# Fitting a minibinder to the loops of a PrcB C-terminal domain

A site built from loops poses two chemical problems at once: its exposed backbone needs hydrogen-bond partners, and its nonpolar side chains need cover from water. Here the loops belong to a PrcB C-terminal domain-containing protein from a Clostridiales bacterium, and the binder has 81 residues. All structures and binding effects described are computed, not measured.

Target sequence: MRGGGRPLTPGFRRVQLTSREPLRFHNLPKYLVFTSAEELGEAYGVSASSAEAGVDWDREFLVVAQREECPTGGYSITIEGLSRPAPEELRVTVSRSDPGPADFVTMVITYPRDVVAVSRRGLEGVRKVTFVDPGGKVLKTVEVDL

Starting binder: RRRPLFRRLLREGNAFAFRDPDGRIVVGLRFRTADGRVRIKYRQLPADFTPADDPFARRAQLLEAIEPLVEEAERELELLQ

The predicted pose of the binder on its target:
Amino acid sequence: MRGGGRPLTPGFRRVQLTSREPLRFHNLPKYLVFTSAEELGEAYGVSASSAEAGVDWDREFLVVAQREECPTGGYSITIEGLSRPAPEELRVTVSRSDPGPADFVTMVITYPRDVVAVSRRGLEGVRKVTFVDPGGKVLKTVEVDL
Amino acid sequence: RRRPLFRRLLREGNAFAFRDPDGRIVVGLRFRTADGRVRIKYRQLPADFTPADDPFARRAQLLEAIEPLVEEAERELELLQ
Repeated sequence: MRGGGRPLTPGFRRVQLTSREPLRFHNLPKYLVFTSAEELGEAYGVSASSAEAGVDWDREFLVVAQREECPTGGYSITIEGLSRPAPEELRVTVSRSDPGPADFVTMVITYPRDVVAVSRRGLEGVRKVTFVDPGGKVLKTVEVDL
Repeated sequence: RRRPLFRRLLREGNAFAFRDPDGRIVVGLRFRTADGRVRIKYRQLPADFTPADDPFARRAQLLEAIEPLVEEAERELELLQ
């Protein structure tokens, strides 16, 4: 598909990465793109099938936004949406939230994460994924080969 | 140096903190006794308690404040076995 000035809104669905073994985040980047089960398995150290959450890698890929270790509950990170400002760029809008001073919090250490499966349809020319905050400030650019 | 019960309750989300309507910090611990009853213990911190600005240092302060509740919970679990 040619972009012709019409914004493309890529399709995505939120997924959960599940495993009976804890997922490890030591030294992983906050913003990741996985284009295959092998890439996912290498990063998280779990079987690709147990971590995939039903991803059809021929038709989809994963986008991950995660936080470093947080001291309590109440911290979050959310992929708010995707857009395509240029043929080579997929833009991912990410928001983060910290607990307020009056919020009830559990003392559990947490590792907030949001994961979406993104349809490859119409994204064949994308070579970079740019993570931005809601104001459009660039947080990270990840080069990809979809 | 966390006691095993404390580590379990932390992992389960059963150790917590909040501010009461007076703005004072309250720490709490939720646990289950052998007879299946749920118990909750609270401790209101002094009005002059000064939480650290750093979130991890603040967590450490609050965990220290919770420790007496863990000791109480252990005693209750021993008595109710």

The binder's first strand pairs with the target backbone, A15 with target M107 and A17 with target V105. On that strand, F16 and F18 lie against target F104, and R19 hydrogen-bonds to the backbone of target P101. Binder L10, from the first helix, joins L62 and L63, from the second, around target M107. The second helix also brings P55, F56 and R59 to target P71.

Each step mutates the parent, meaning the best design so far.

## Step 1: Positions 56 and 59

Changing F to M at position 56 and R to W at position 59 makes predicted binding much weaker. In the parent, F56 covers target E69, C70 and P71, while R59 hydrogen-bonds to the target backbone at P71 and M107. The variant has no reliable placement. Tryptophan probably cannot reproduce arginine's bridge between two loops, though either mutation could be responsible.

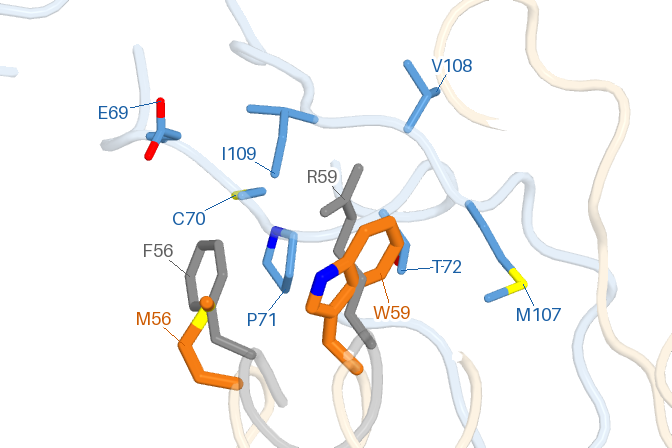
R to W at position 59 and F to M at position 56 near target E69, P71 and M107, with old side chains gray, new ones orange and target residues blue. Each close-up shows one of several predicted models, with close polar atoms joined by dashes; the text counts only contacts that most of the models share.

## Step 2: Positions 10 and 72

With L to I at position 10 and E to Q at position 72, the modelled interaction gets stronger, and this variant becomes the parent. Isoleucine meets target M107 as leucine did, and binder position 72, on the second helix, has no stable target contact in either form. The contacts do not explain the gain.

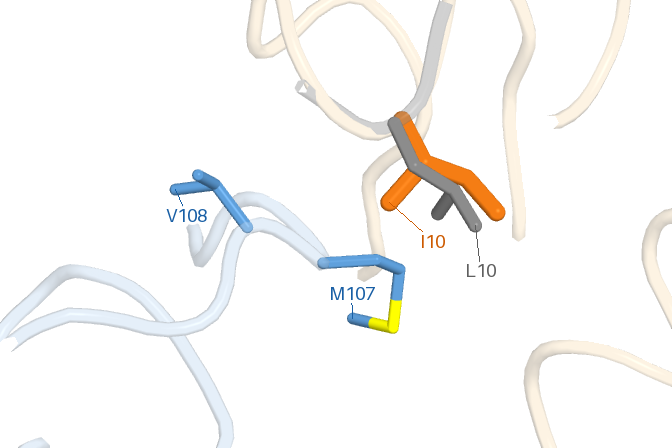
L to I at position 10, beside target M107 and V108.

## Step 3: Positions 13, 15, 62 and 63

The combination of G to A at position 13, A to I at position 15, L to F at position 62 and L to Q at position 63 scores far below the parent. The parent's loop residue G13 grazes target T106, and the other three surround target M107. No dependable pose emerges, perhaps because two larger side chains and a polar amide disturb the fit around that methionine.

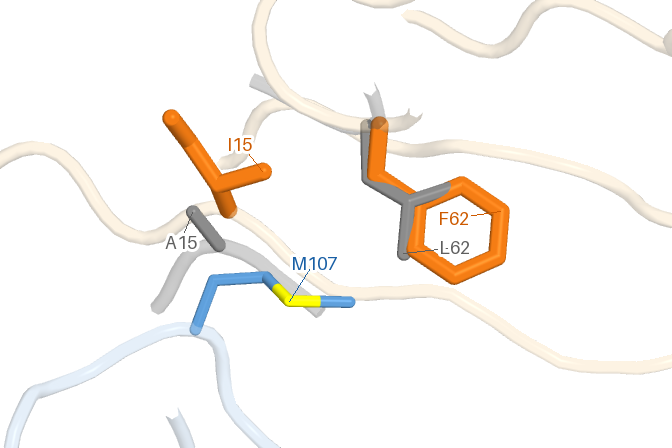
A to I at position 15 and L to F at position 62, with target M107.

## Step 4: Positions 10, 11, 17 and 66

Mutating I to N at position 10, R to W at position 11, A to W at position 17 and I to V at position 66 is predicted to diminish binding sharply. Binder W17 keeps the backbone bond to target V105 and adds packing against V105 and M107. However, binder positions 10 and 11 lose touch with the target, and R19 loses its bond to target P101. The bulky indole may gain its contacts at the expense of others.

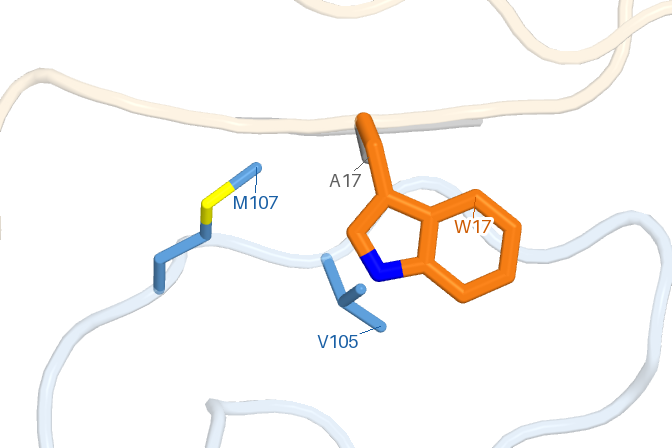
A to W at position 17, beside target V105 and M107.

## Step 5: Positions 55 and 56

After P to K at position 55 and F to M at position 56, predicted binding is far weaker. Both parent rings rest on target P71, and the variant cannot be placed with confidence. Aromatic faces stack well on proline, so trading rings for flexible chains plausibly removes a well-matched surface.

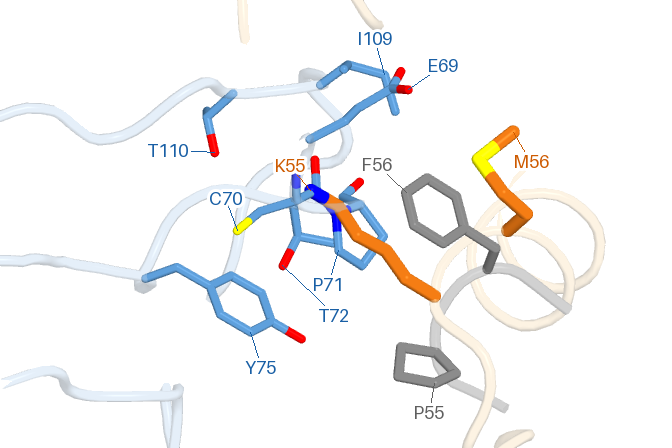
F to M at position 56 and P to K at position 55, overlaid on the parent's pose near target E69, C70 and P71.

## Step 6: Positions 16 and 18

The variant with F to L at position 16 and F to V at position 18 scores far below the parent. Both smaller residues still reach target F104, and L16 adds target T106, but binder I10 loses target M107. The cost may come from lost aromatic packing, a shift in how the binder sits, or both.

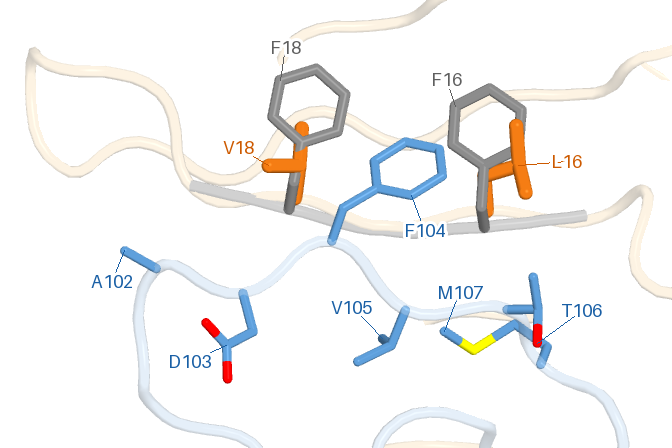
F to L at position 16 and F to V at position 18, along target F104 and T106.

## Step 7: Positions 19 and 59

Substituting R to K at position 19 and R to K at position 59 makes the modelled interaction much weaker. The parent's arginines bond to target backbone, R19 at P101 and R59 at P71 and M107, and with lysines the pose becomes uncertain. Since charge is preserved, the reach or forked hydrogen-bonding group of at least one arginine probably matters.

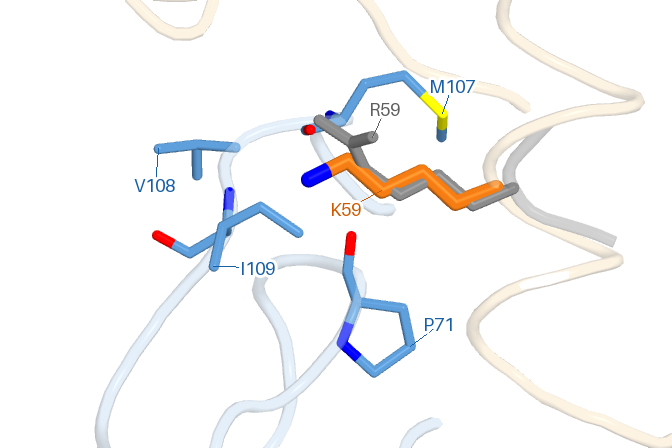
R to K at position 59, superimposed on the parent's pose beside target P71, M107 and I109.

## Step 8: Positions 13 and 63

Together, G to S at position 13 and L to N at position 63 are predicted to diminish binding greatly. No trustworthy complex results. Asparagine is a poor chemical match for the target M107 side chain that L63 covers, though the binder loop near target T106 might also need glycine's flexibility.

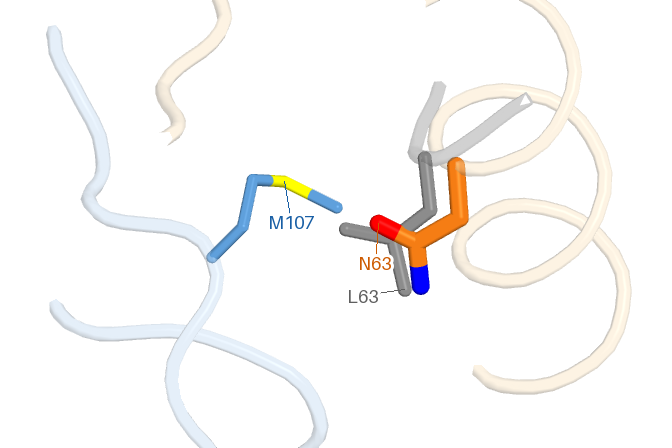
L to N at position 63, next to target M107.

## Step 9: Positions 11, 16, 17 and 63

With R to L at position 11, F to L at position 16, A to F at position 17 and L to M at position 63, predicted binding is much weaker. The original residues touch target V108 (lightly), F104, V105 and M107, respectively, and the variant finds no convincing pose. Every replacement is nonpolar, which suggests that this surface needs shape as well as hydrophobicity.

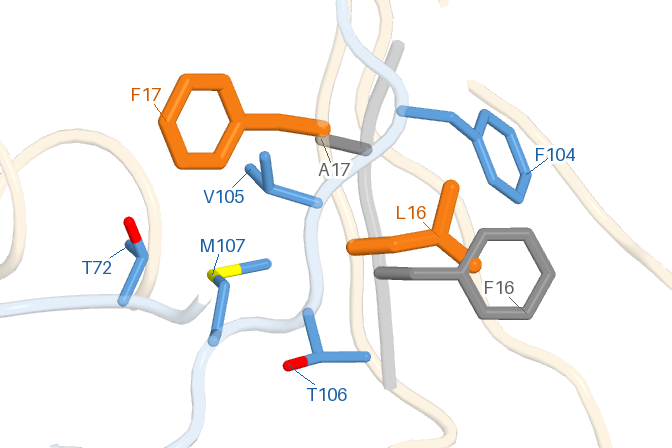
A to F at position 17 and F to L at position 16, near target F104, V105 and M107.

## Step 10: Positions 16, 18, 63 and 66

A design carrying F to G at position 16, F to Y at position 18, L to K at position 63 and I to R at position 66 scores far below the parent. Its position on the target is unresolved. Glycine removes a ring from beside target F104, while lysine and arginine put charges where the parent faces target M107. Either could be costly.

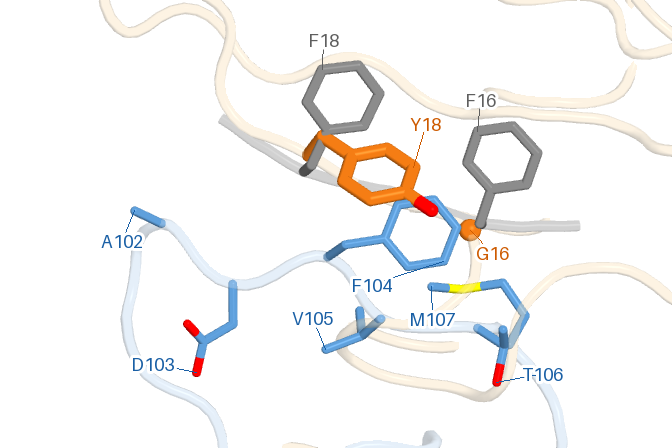
F to G at position 16 and F to Y at position 18, laid over the parent's pose around target F104.

## Step 11: Positions 17 and 56

On changing A to D at position 17 and F to Y at position 56, the modelled interaction gets much weaker. Binder Y56 gains hydrogen bonds to target E69 but loses C70. Binder D17 keeps its backbone bond and now presses on target M107, which gains contact with binder I66 and loses I10. A carboxylate against methionine may cost more than the new bonds repay.

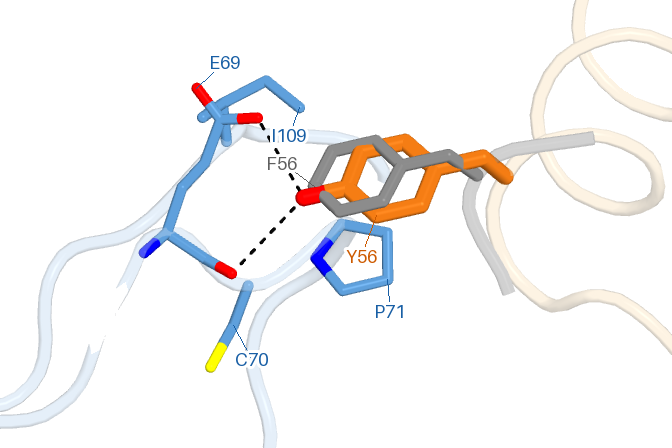
F to Y at position 56, with target E69, C70, P71 and I109.

## Step 12: Positions 16, 56, 62 and 66

Mutating F to Y at position 16, F to W at position 56, L to Y at position 62 and I to M at position 66 is predicted to boost binding, and all four pass into the new parent. Binder Y16 keeps target F104 and adds T106, while W56 keeps target E69, C70 and P71 and adds I109. Binder Y62 still meets target M107, and M66 settles against it where isoleucine only brushed it. Broader coverage probably explains the gain, though no single mutation can take the credit.

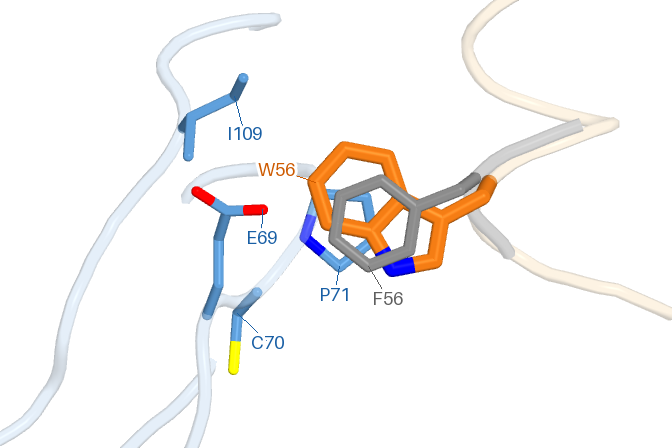
F to W at position 56, with target E69, C70, P71 and I109.

## Step 13: Positions 18 and 35

With F to G at position 18 and D to A at position 35, predicted binding is essentially unchanged, so the parent stays. Glycine only skims target D103 and F104, and binder loop position 35 makes no lasting contact either way. The F18 ring thus seems dispensable in this parent, despite lying against target F104.

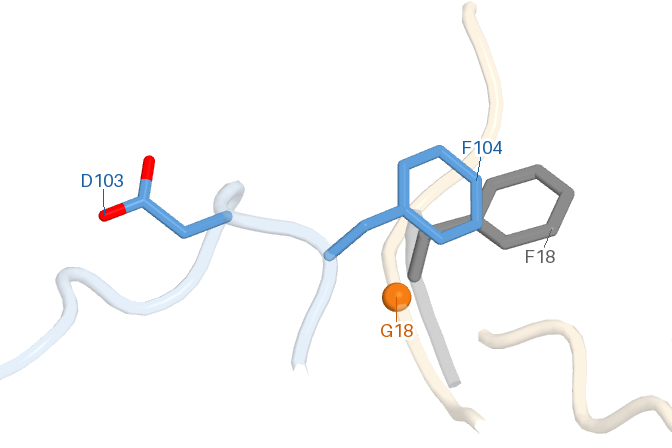
F to G at position 18, beside target D103 and F104.

## Step 14: Positions 18 and 56

Pairing F to K at position 18 with W to H at position 56 gives a design that scores below the parent. Binder K18 still meets target F104, but H56 retains only target P71, and Y16 loses target T106. Given the tolerance for glycine at position 18, the smaller ring at 56 is the likelier cause, although lysine's charge may contribute.

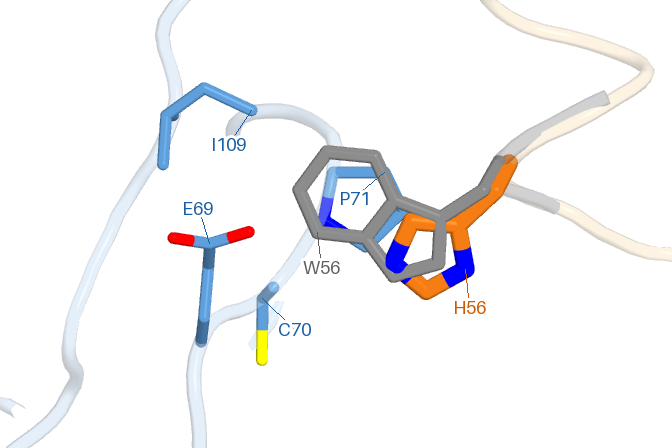
W to H at position 56, with target E69, C70, P71 and I109.

## Step 15: Positions 15 and 19

After A to Y at position 15 and R to V at position 19, the modelled interaction gets far weaker. Binder Y15 preserves the backbone bond and packing with target M107, and V19 touches target A102, as R19 does in this parent. Binder I10, however, loses target M107, possibly displaced by the tyrosine ring.

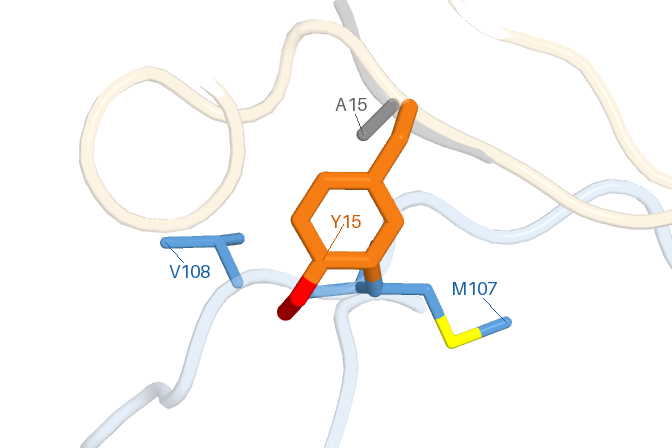
A to Y at position 15, beside target M107 and V108.

## Step 16: Positions 17, 18, 19 and 55

Introducing A to D at position 17, F to D at position 18, R to W at position 19 and P to Y at position 55 is predicted to diminish binding severely. The parent's three strand residues follow target V105, F104 and A102, while P55 grazes target P71 and Y75. The variant has no reliable pose, perhaps because adjacent carboxylates resist burial against this largely nonpolar stretch.

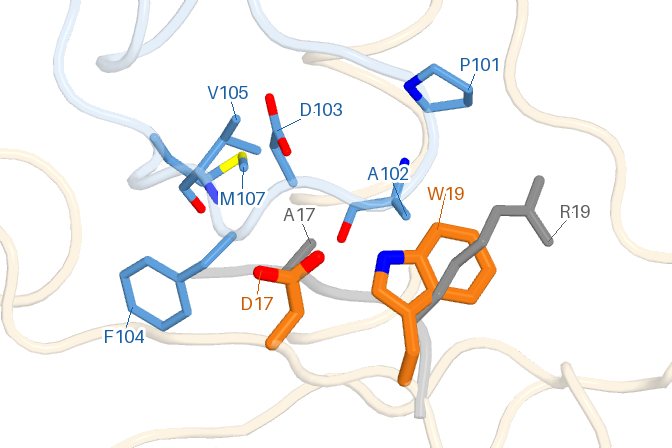
A to D at position 17 and R to W at position 19, overlaid on the parent's pose near target A102, F104 and V105.

## Step 17: Positions 11 and 55

With R to I at position 11 and P to W at position 55, predicted binding is weaker. Binder I11 brushes target V108 as arginine did, and W55 spreads over target T72, Y75, P99 and V105. These added contacts do not explain the decline, although proline may help shape the second helix.

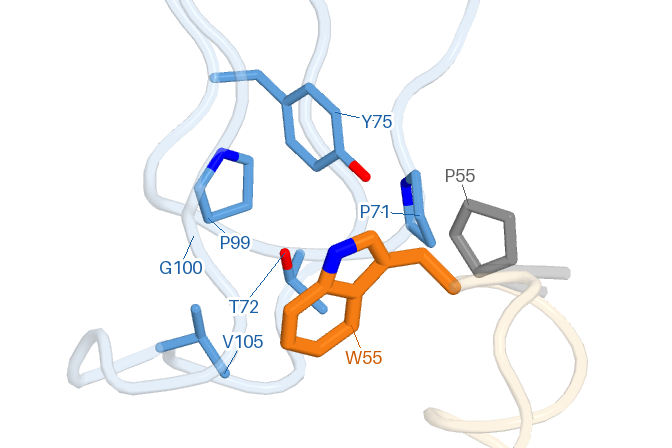
P to W at position 55, among target T72, Y75, P99 and V105.

## What the predictions favor

The best design comes from step 12 and also carries the two mutations of step 2. It scores far above the starting binder, and its interface is predicted with confidence.

Final binder: RRRPLFRRLIREGNAYAFRDPDGRIVVGLRFRTADGRVRIKYRQLPADFTPADDPWARRAQYLEAMEPLVEQAERELELLQ

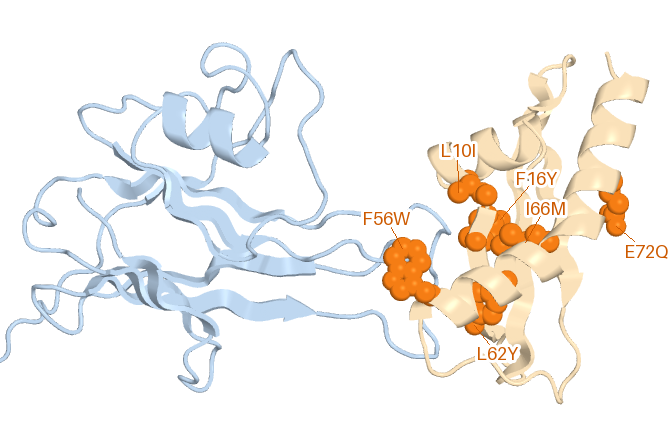
The final complex, with the target pale blue, the binder pale orange and side chains that differ from the start as orange spheres.

Because mutations always come in groups here, preferences at individual positions are inferences. The predictions favor a strand that pairs with the backbone of target M107 and V105 through small residues, alanine at binder positions 15 and 17. Around target M107 they favor nonpolar or aromatic side chains, here I10, Y62, L63 and M66. Every variant that holds a pose but loses the contact from position 10 fares much worse.

At target P71, the preferred partners are a broad aromatic, W56, and an arginine, R59, that ties the two target loops together through their backbones. Binder position 16 appears to want an aromatic ring against target F104, whereas position 18 can do without one.

The predictions argue against bulk at binder positions 15 and 17, charges or polar amides facing target M107, and a smaller or more flexible side chain at binder position 56. Added contacts appear to help most when they extend the existing fit around target M107 and P71 without disturbing it.